The target is an acylphosphatase from Alphaproteobacteria. Its binding site is a mostly helical surface, edged by loops, that mixes hydrophobic, polar and charged side chains.

Target sequence: MTAHRTAHVLIHGRVQGVSFRAWTQHQAQLHGLKGWVRNRRDGTVEAVFSGPEDLVKVMLKACHEGPGGSRVEKVEILDQGDPDHDFSSRFEIRETA

Starting antibody Fv: VH: QVQLQESGPGLVKPSETLSLTCTVSGFSVSDSNLHWVRQAPGKGLEWLGVIIYDGRTYYNTPFTSRLTISVDTSKNQFSLKLSSVTAADTAVYYCARGEGLAFEHWGQGTLVTVSS VL: EIVLTQSPDFQSVTPKEKVTITCRASQSVAVMLHWYQQKPDQSPKLLIKHASKLESGIPSRFSGSGSGTDFTLTINSLEAEDAATYYCQQLFNLPLTFGQGTKLEIK

The predicted pose of the binder on its target:
């Protein structure tokens, strides 16, 4: 009944080395969202969130704040669209790229 | 129709293990995040922990050494075990379903008294 | 750990008054703050989710506002059945935490 969406984002700022990925995984799990998060070598955090549209929107708002110790300057939306069937039943932390 | 119901002994002796079961209907334990929350008499609400739909658990810091939350998918139940209890563990214990961002469904609560 | 501090702890109120309860977080929780009502001998009942979204079946006299660290629950025209304890709760960080509660009583 609820519309599902997948959002692919880059999170800019002081976002690495501050437990951002662990925090993201906890939040996505608690929201029942699928997807993944990883560090990028350019200093950003990249994430994909897939699930109910309202929960994806709330998760993106949470990413603008980030965990304690972070300073998020921008959440850049790279793509939004079709649900991705590659996701497991878990939200994953992926290798740095 | 989503329902949760706590069950277990109402009286537990100090140093023993408090054991509670939450029986759920209207959803599968394997499809939800399932929480335990307690409330000491006349006091506020205290979050104890959660079991995530993929089986991972997260516990509130004071309970990490004493608390176990587990599921039984065949019975559609999840449970709480809290070891080495004291009088400070006397409380009403609630199970709750965390669908999305909020606790929308709660059990009725069951009072557990820790007393000699 | 995010500490939620509610104000006031207790308020004696008259029916039809406007009642305001505040919740302050020790750090930003964005809009991930919820409000619950608990009547004596009952389980908590969700009123407001995401700071301002009224839960289905909750009377429109209840409203919520705020983001970041400062949040408000408002009861626009208090009714006798609103005598209860109210809790805020955050889901921004583990561990999940509740405010200490605000008890409303009818004068």

Every structure and binding outcome here comes from computation rather than measurement. H: and L: mark the antibody's heavy and light chains, and unprefixed residues belong to the target. Numbering runs sequentially along each chain. The parent sequence is always the best design so far.

## Variant 1

H:Leu101 rests against His31, Leu55 and Val58. Does changing H:Leu101 to Val improve predicted binding?

Result: Yes, an improvement, and this becomes the parent sequence. Valine keeps only the His31 contact, while L:Lys53 gains a salt bridge to the target's Asp54. A shorter side chain may let the partners settle differently.

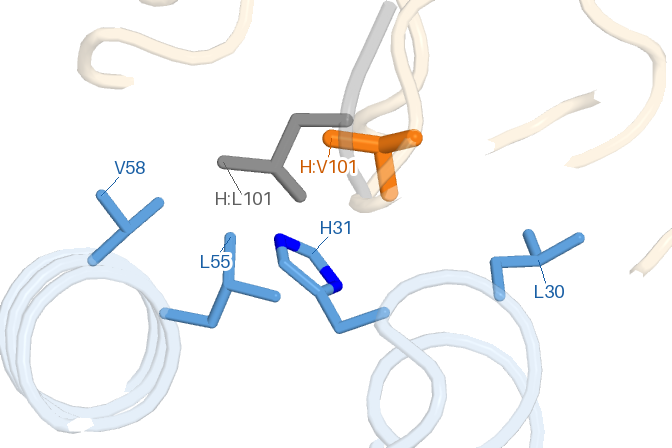
H:Leu101 to Val beside Leu30, His31, Leu55 and Val58, with the old side chain gray, the new one orange and target residues blue. Dashes in these pictures mark polar contacts in a single prediction; the discussion ignores those that don't recur across predictions.

## Variant 2

H:Val50 has no steady contact, H:Asp54 pairs with Arg90, and L:Phe92 lies against Trp23, Ala62, Glu65 and Gly66. Would H:Val50 to Phe, H:Asp54 to Tyr and L:Phe92 to Val help or hurt the modelled interaction?

Result: Hurt, badly. No reliable complex emerges. Losing a salt bridge and an aromatic contact could both matter, but the changes cannot be separated.

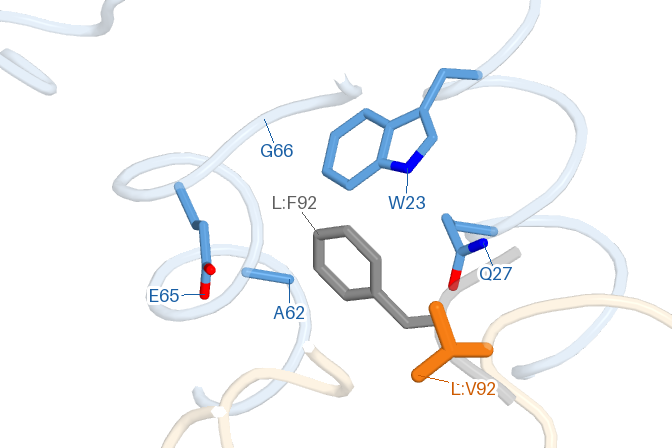
L:Phe92 to Val near Trp23, Gln27 and Glu65.

## Variant 3

H:Asn33 hydrogen-bonds to the backbone of Gln29 and Leu30. True or false: H:Asn33 to Gln weakens predicted binding?

Result: True, it becomes far weaker. The antibody's placement is now uncertain. One extra methylene probably carries the amide past its backbone partners.

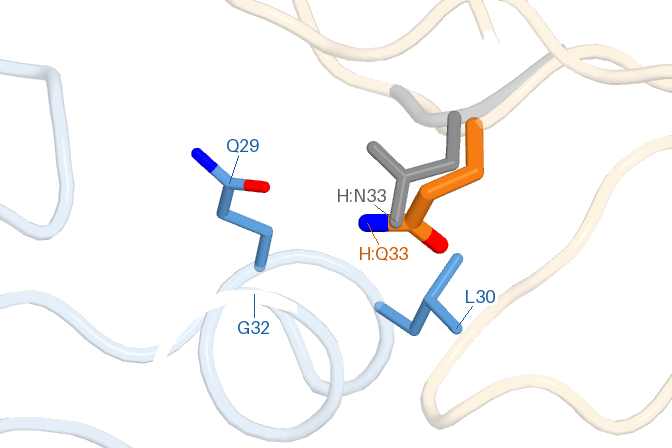
H:Asn33 to Gln beside Gln29, Leu30 and Gly32.

## Variant 4

H:Asp54 forms a salt bridge with Arg90. Does H:Asp54 to Ser improve computed binding?

Result: No, a regression. Serine only grazes Ser89 and Arg90, and the missing charge pair is the likely cost.

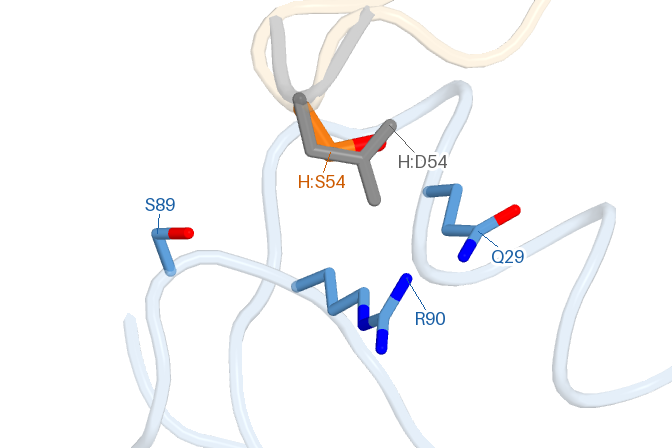
H:Asp54 to Ser near Gln29, Ser89 and Arg90.

## Variant 5

H:Asn33 holds the target's backbone, H:Val50 lacks a steady partner, and L:Leu91 touches Leu30 while its backbone bonds to Gln27. Would H:Asn33 to Asp, H:Val50 to Ile and L:Leu91 to Phe help or hurt predicted binding?

Result: Hurt, severely. No convincing docked arrangement appears. Aspartate lacks asparagine's side-chain hydrogen-bond donor, and phenylalanine may crowd the helix, though neither effect is isolated.

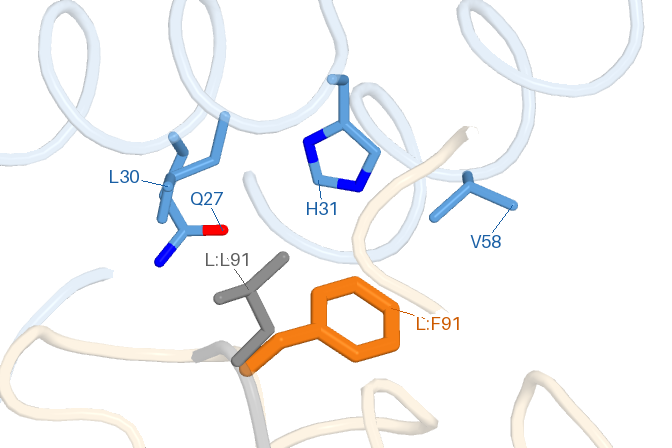
L:Leu91 to Phe beside Gln27, Leu30 and His31.

## Variant 6

H:Arg56 sits near Arg90, and L:Val31 brushes Lys61. True or false: H:Arg56 to Tyr with L:Val31 to Glu weakens modelled binding?

Result: False, it becomes stronger, and both changes are kept. Tyrosine lies against Arg90, and glutamate forms a salt bridge with Lys61. H:Asp54 gains a hydrogen bond to Gln29, although L:Lys53 loses its salt bridge. Removing a repulsion and adding an attraction plausibly both contribute.

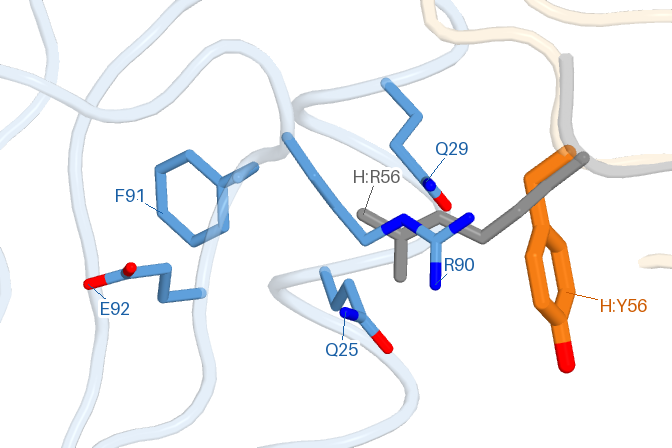
H:Arg56 to Tyr near Gln29 and Arg90.

## Variant 7

H:Tyr56 now meets Arg90, and L:Glu31 pairs with Lys61. Does H:Tyr56 to Gln with L:Glu31 to Gln improve predicted binding?

Result: No; it is neither better nor worse, so the parent sequence stays. Both glutamines make only faint contact. Perhaps the previous gain owes more to removing H:Arg56 than to either new contact.

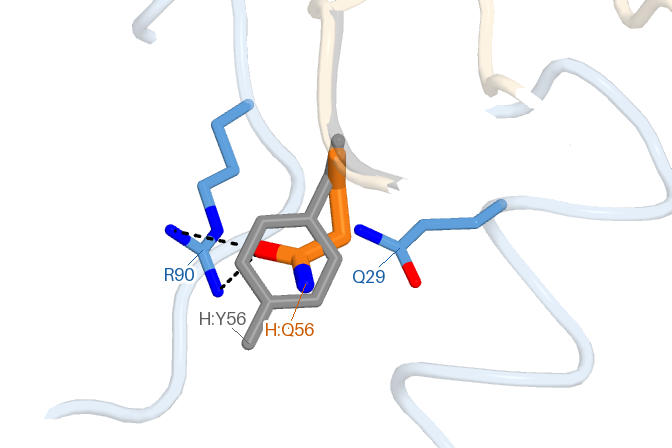
H:Tyr56 to Gln beside Gln29 and Arg90.

## Variant 8

L:Leu91 touches Leu30 and bonds through its backbone to Gln27. Would L:Leu91 to Val help or hurt the computed interaction?

Result: Help, and valine joins the parent sequence. The backbone bond survives, and H:Val101 takes up contact with Leu30. The smaller residue may give the helix room to settle.

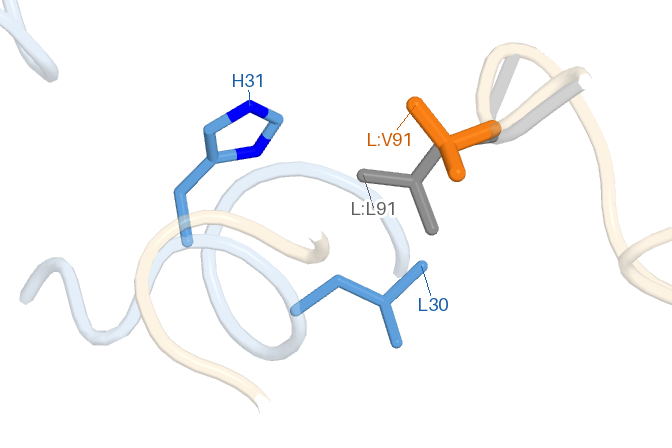
L:Leu91 to Val near Leu30 and His31.

## Variant 9

L:Met32 lightly touches Gln27, His31, Val58 and Ala62. True or false: L:Met32 to Leu weakens predicted binding?

Result: False; it barely shifts, and methionine stays. Leucine skims the same four residues, suggesting that either hydrophobic side chain fits.

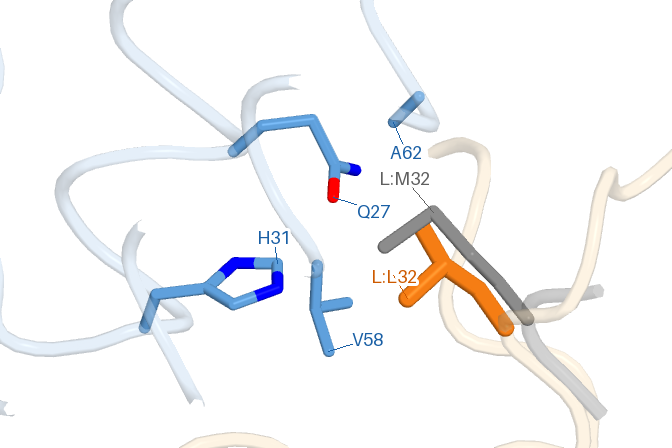
L:Met32 to Leu among Gln27, His31, Val58 and Ala62.

## Variant 10

L:Ala30 touches Glu65, L:His50 touches Val58, and L:Lys53 again pairs with the target's Asp54. Does combining L:Ala30 to Lys, L:His50 to Val and L:Lys53 to Phe improve modelled binding?

Result: No, a large regression. The new lysine meets Glu65 without forming a salt bridge, and the other two positions lose their partners. L:Ser28 loses its hydrogen bond to Glu65, and H:Asp54 its salt bridge. Bulk near Glu65 may be part of the trouble.

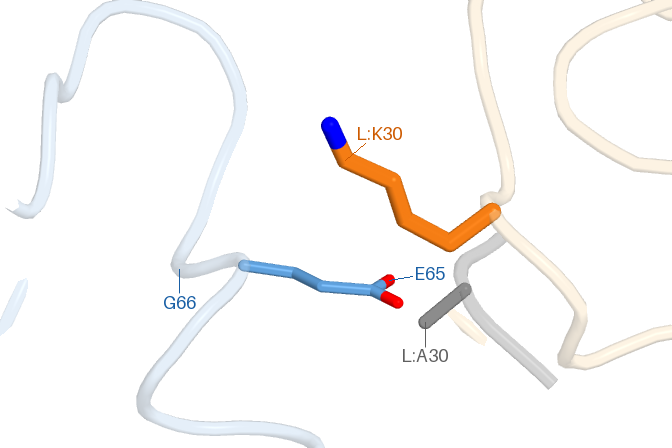
L:Ala30 to Lys beside Glu65 and Gly66.

## Variant 11

H:Asn33 bonds to the backbone of Gln29 and Leu30, and the L:Val91 backbone bonds to Gln27. Would H:Asn33 to Gln with L:Val91 to Met help or hurt predicted binding?

Result: Hurt. Methionine preserves the Gln27 bond, but glutamine merely leans on Leu30. Its lost hydrogen bonds are a likely cause, consistent with variant 3.

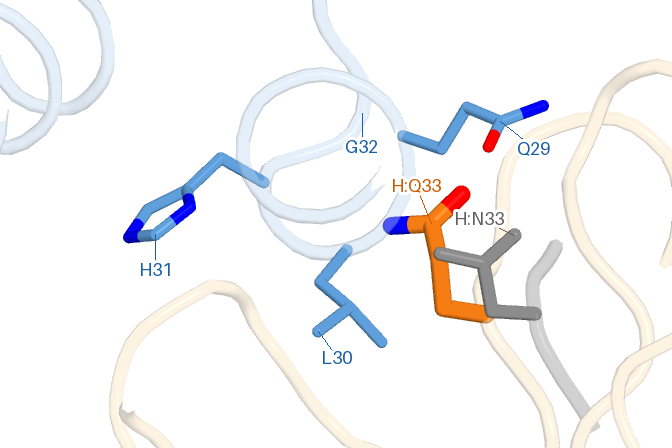
H:Asn33 to Gln near Gln29, Leu30 and His31.

## Variant 12

L:His50 rests on Val58. True or false: L:His50 to Val alone weakens computed binding?

Result: False; it hardly moves, and the parent sequence stands. Valine makes no steady contact, so touching Val58 seems dispensable. The loss in variant 10 probably involves its other changes.

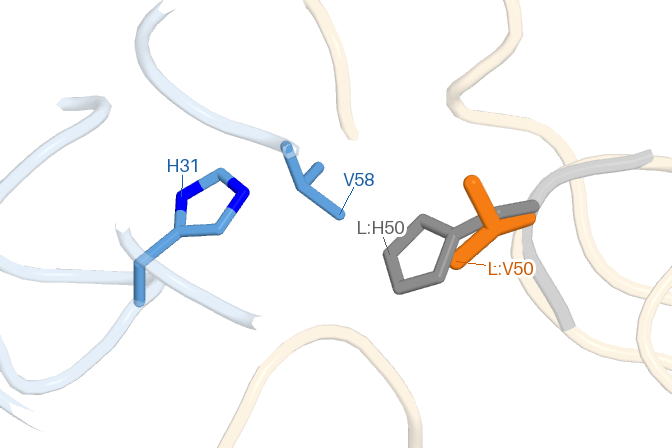
L:His50 to Val beside His31 and Val58.

## Variant 13

H:Tyr58 lies against His26 and Gln29 and hydrogen-bonds to the latter. Does H:Tyr58 to Arg improve predicted binding?

Result: No, a steep regression. Arginine hydrogen-bonds to His26 but leaves Gln29, which also loses contacts with H:Tyr53 and H:Asp54. The tyrosine appears to organize this loop around Gln29.

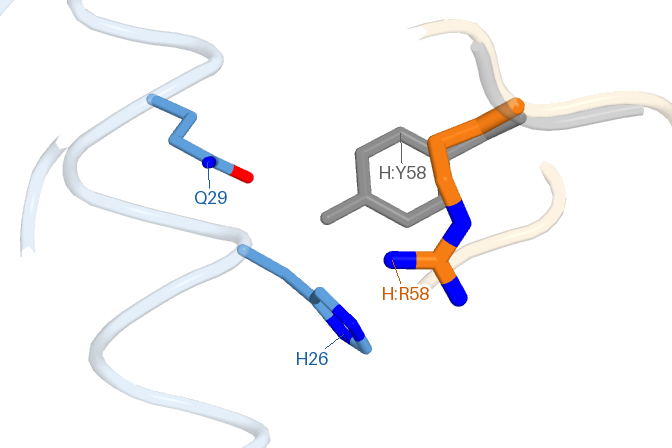
H:Tyr58 to Arg near His26 and Gln29.

## Variant 14

H:Gly98 has no steady contact, L:Ala30 touches Glu65, and L:Met32 skims His31 and nearby residues. Would H:Gly98 to His, L:Ala30 to Ser and L:Met32 to Leu help or hurt the modelled interaction?

Result: Help, and all three carry forward. Histidine takes over the Leu30 contact from H:Val101, serine stays on Glu65, and leucine settles against His31, though H:Asp54 loses its salt bridge. Leucine alone is neutral in variant 9, so the gain probably needs at least one other change.

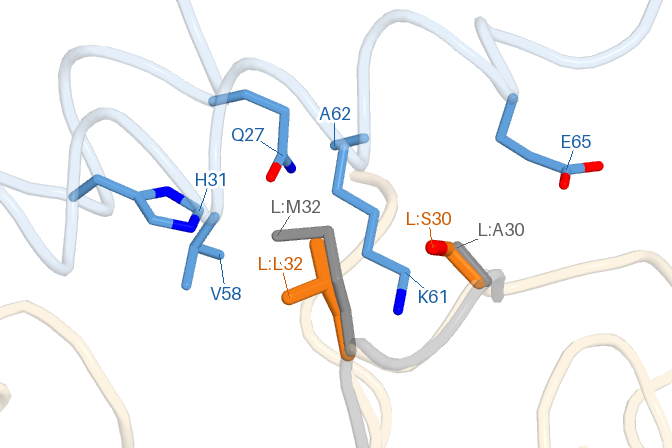
L:Met32 to Leu and L:Ala30 to Ser near His31, Ala62 and Glu65.

## Variant 15

H:Gly100 grazes Leu30, His31 and Leu55, while L:Ser30 touches Glu65. True or false: H:Gly100 to Glu with L:Ser30 to Leu weakens predicted binding?

Result: True, it becomes much weaker. With no dependable complex, contacts cannot explain why. Either larger side chain may lack room.

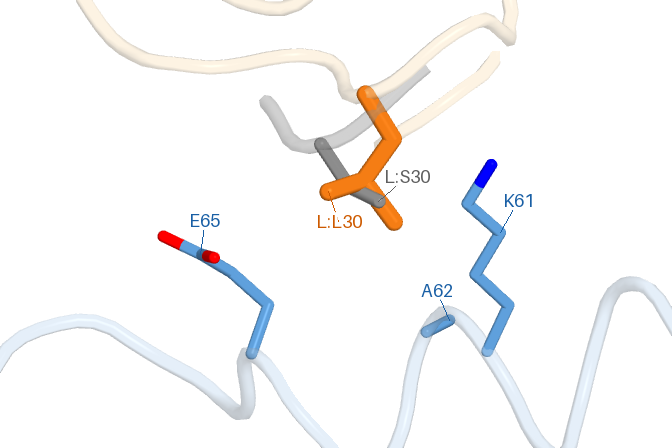
L:Ser30 to Leu beside Lys61, Ala62 and Glu65.

## Variant 16

L:Ser30 sits against Glu65. Does L:Ser30 to Asn improve computed binding?

Result: No; it is about the same, and serine stays. Asparagine just brushes Lys61 and Glu65, so a modest polar residue seems tolerated.

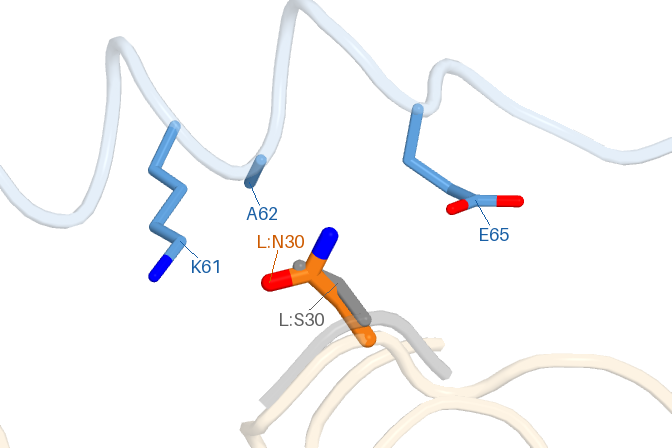
L:Ser30 to Asn near Lys61, Ala62 and Glu65.

## Variant 17

H:Tyr53 touches Gln29 and Gly32 and bonds to the Leu33 backbone. L:Ser30 meets Glu65, and L:Phe92 covers Trp23, Glu65 and Gly66. Would H:Tyr53 to Phe, L:Ser30 to Arg and L:Phe92 to Arg help or hurt predicted binding?

Result: Hurt, greatly. The antibody cannot be placed reliably. The missing hydroxyl, the lost ring or the added bulk and charge could each be responsible.

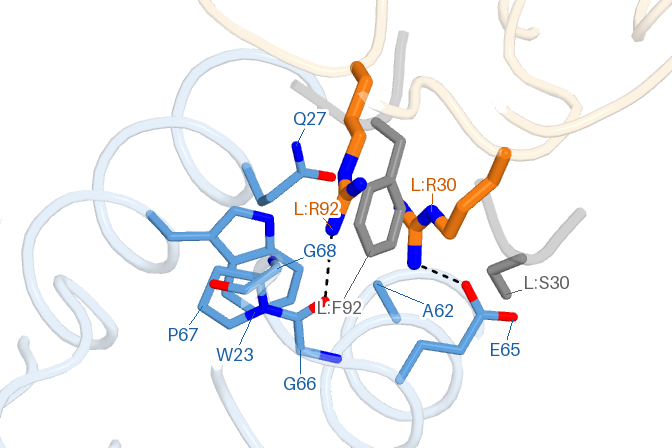
L:Phe92 to Arg and L:Ser30 to Arg near Trp23, Glu65 and Gly66.

## The resulting design

The best design is variant 14, predicted to bind far better than the start. It carries H:Arg56 to Tyr, H:Gly98 to His, H:Leu101 to Val, L:Ala30 to Ser, L:Val31 to Glu, L:Met32 to Leu and L:Leu91 to Val.

Final sequence: VH: QVQLQESGPGLVKPSETLSLTCTVSGFSVSDSNLHWVRQAPGKGLEWLGVIIYDGYTYYNTPFTSRLTISVDTSKNQFSLKLSSVTAADTAVYYCARHEGVAFEHWGQGTLVTVSS VL: EIVLTQSPDFQSVTPKEKVTITCRASQSVSELLHWYQQKPDQSPKLLIKHASKLESGIPSRFSGSGSGTDFTLTINSLEAEDAATYYCQQVFNLPLTFGQGTKLEIK

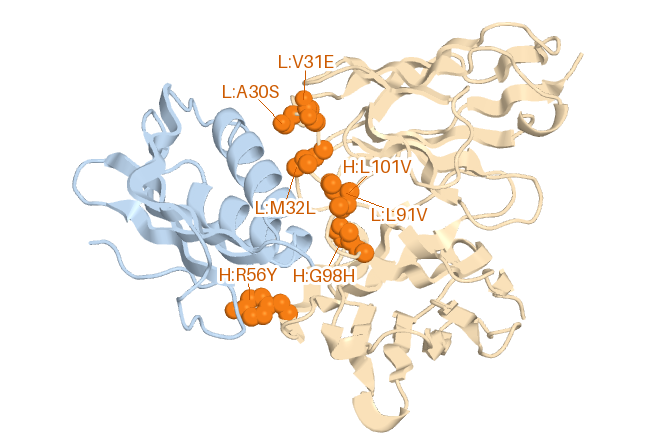
The final complex, with the target pale blue, the binder pale orange and side chains that differ from the start as orange spheres.

What, then, does this target want? The predictions favor a precise fit around Gln29 and Leu30, with the short amide of H:Asn33 on the backbone and H:Tyr58 against His26 and Gln29. Near Arg90, they prefer H:Asp54 over serine, and a neutral residue such as H:Tyr56. Near Leu30 and His31, compact H:Val101 and L:Val91 each outperform leucine.

With less certainty, because the changes come in groups, they favor aromatic L:Phe92 on Trp23, H:His98 on Leu30 and a small residue such as L:Ser30 beside Glu65. The Val58 contact and the Lys61 salt bridge appear optional. The predictions argue against positive charge facing Arg90, long side chains in place of L:Ser30, and changes that break the hydrogen bonds around Gln29.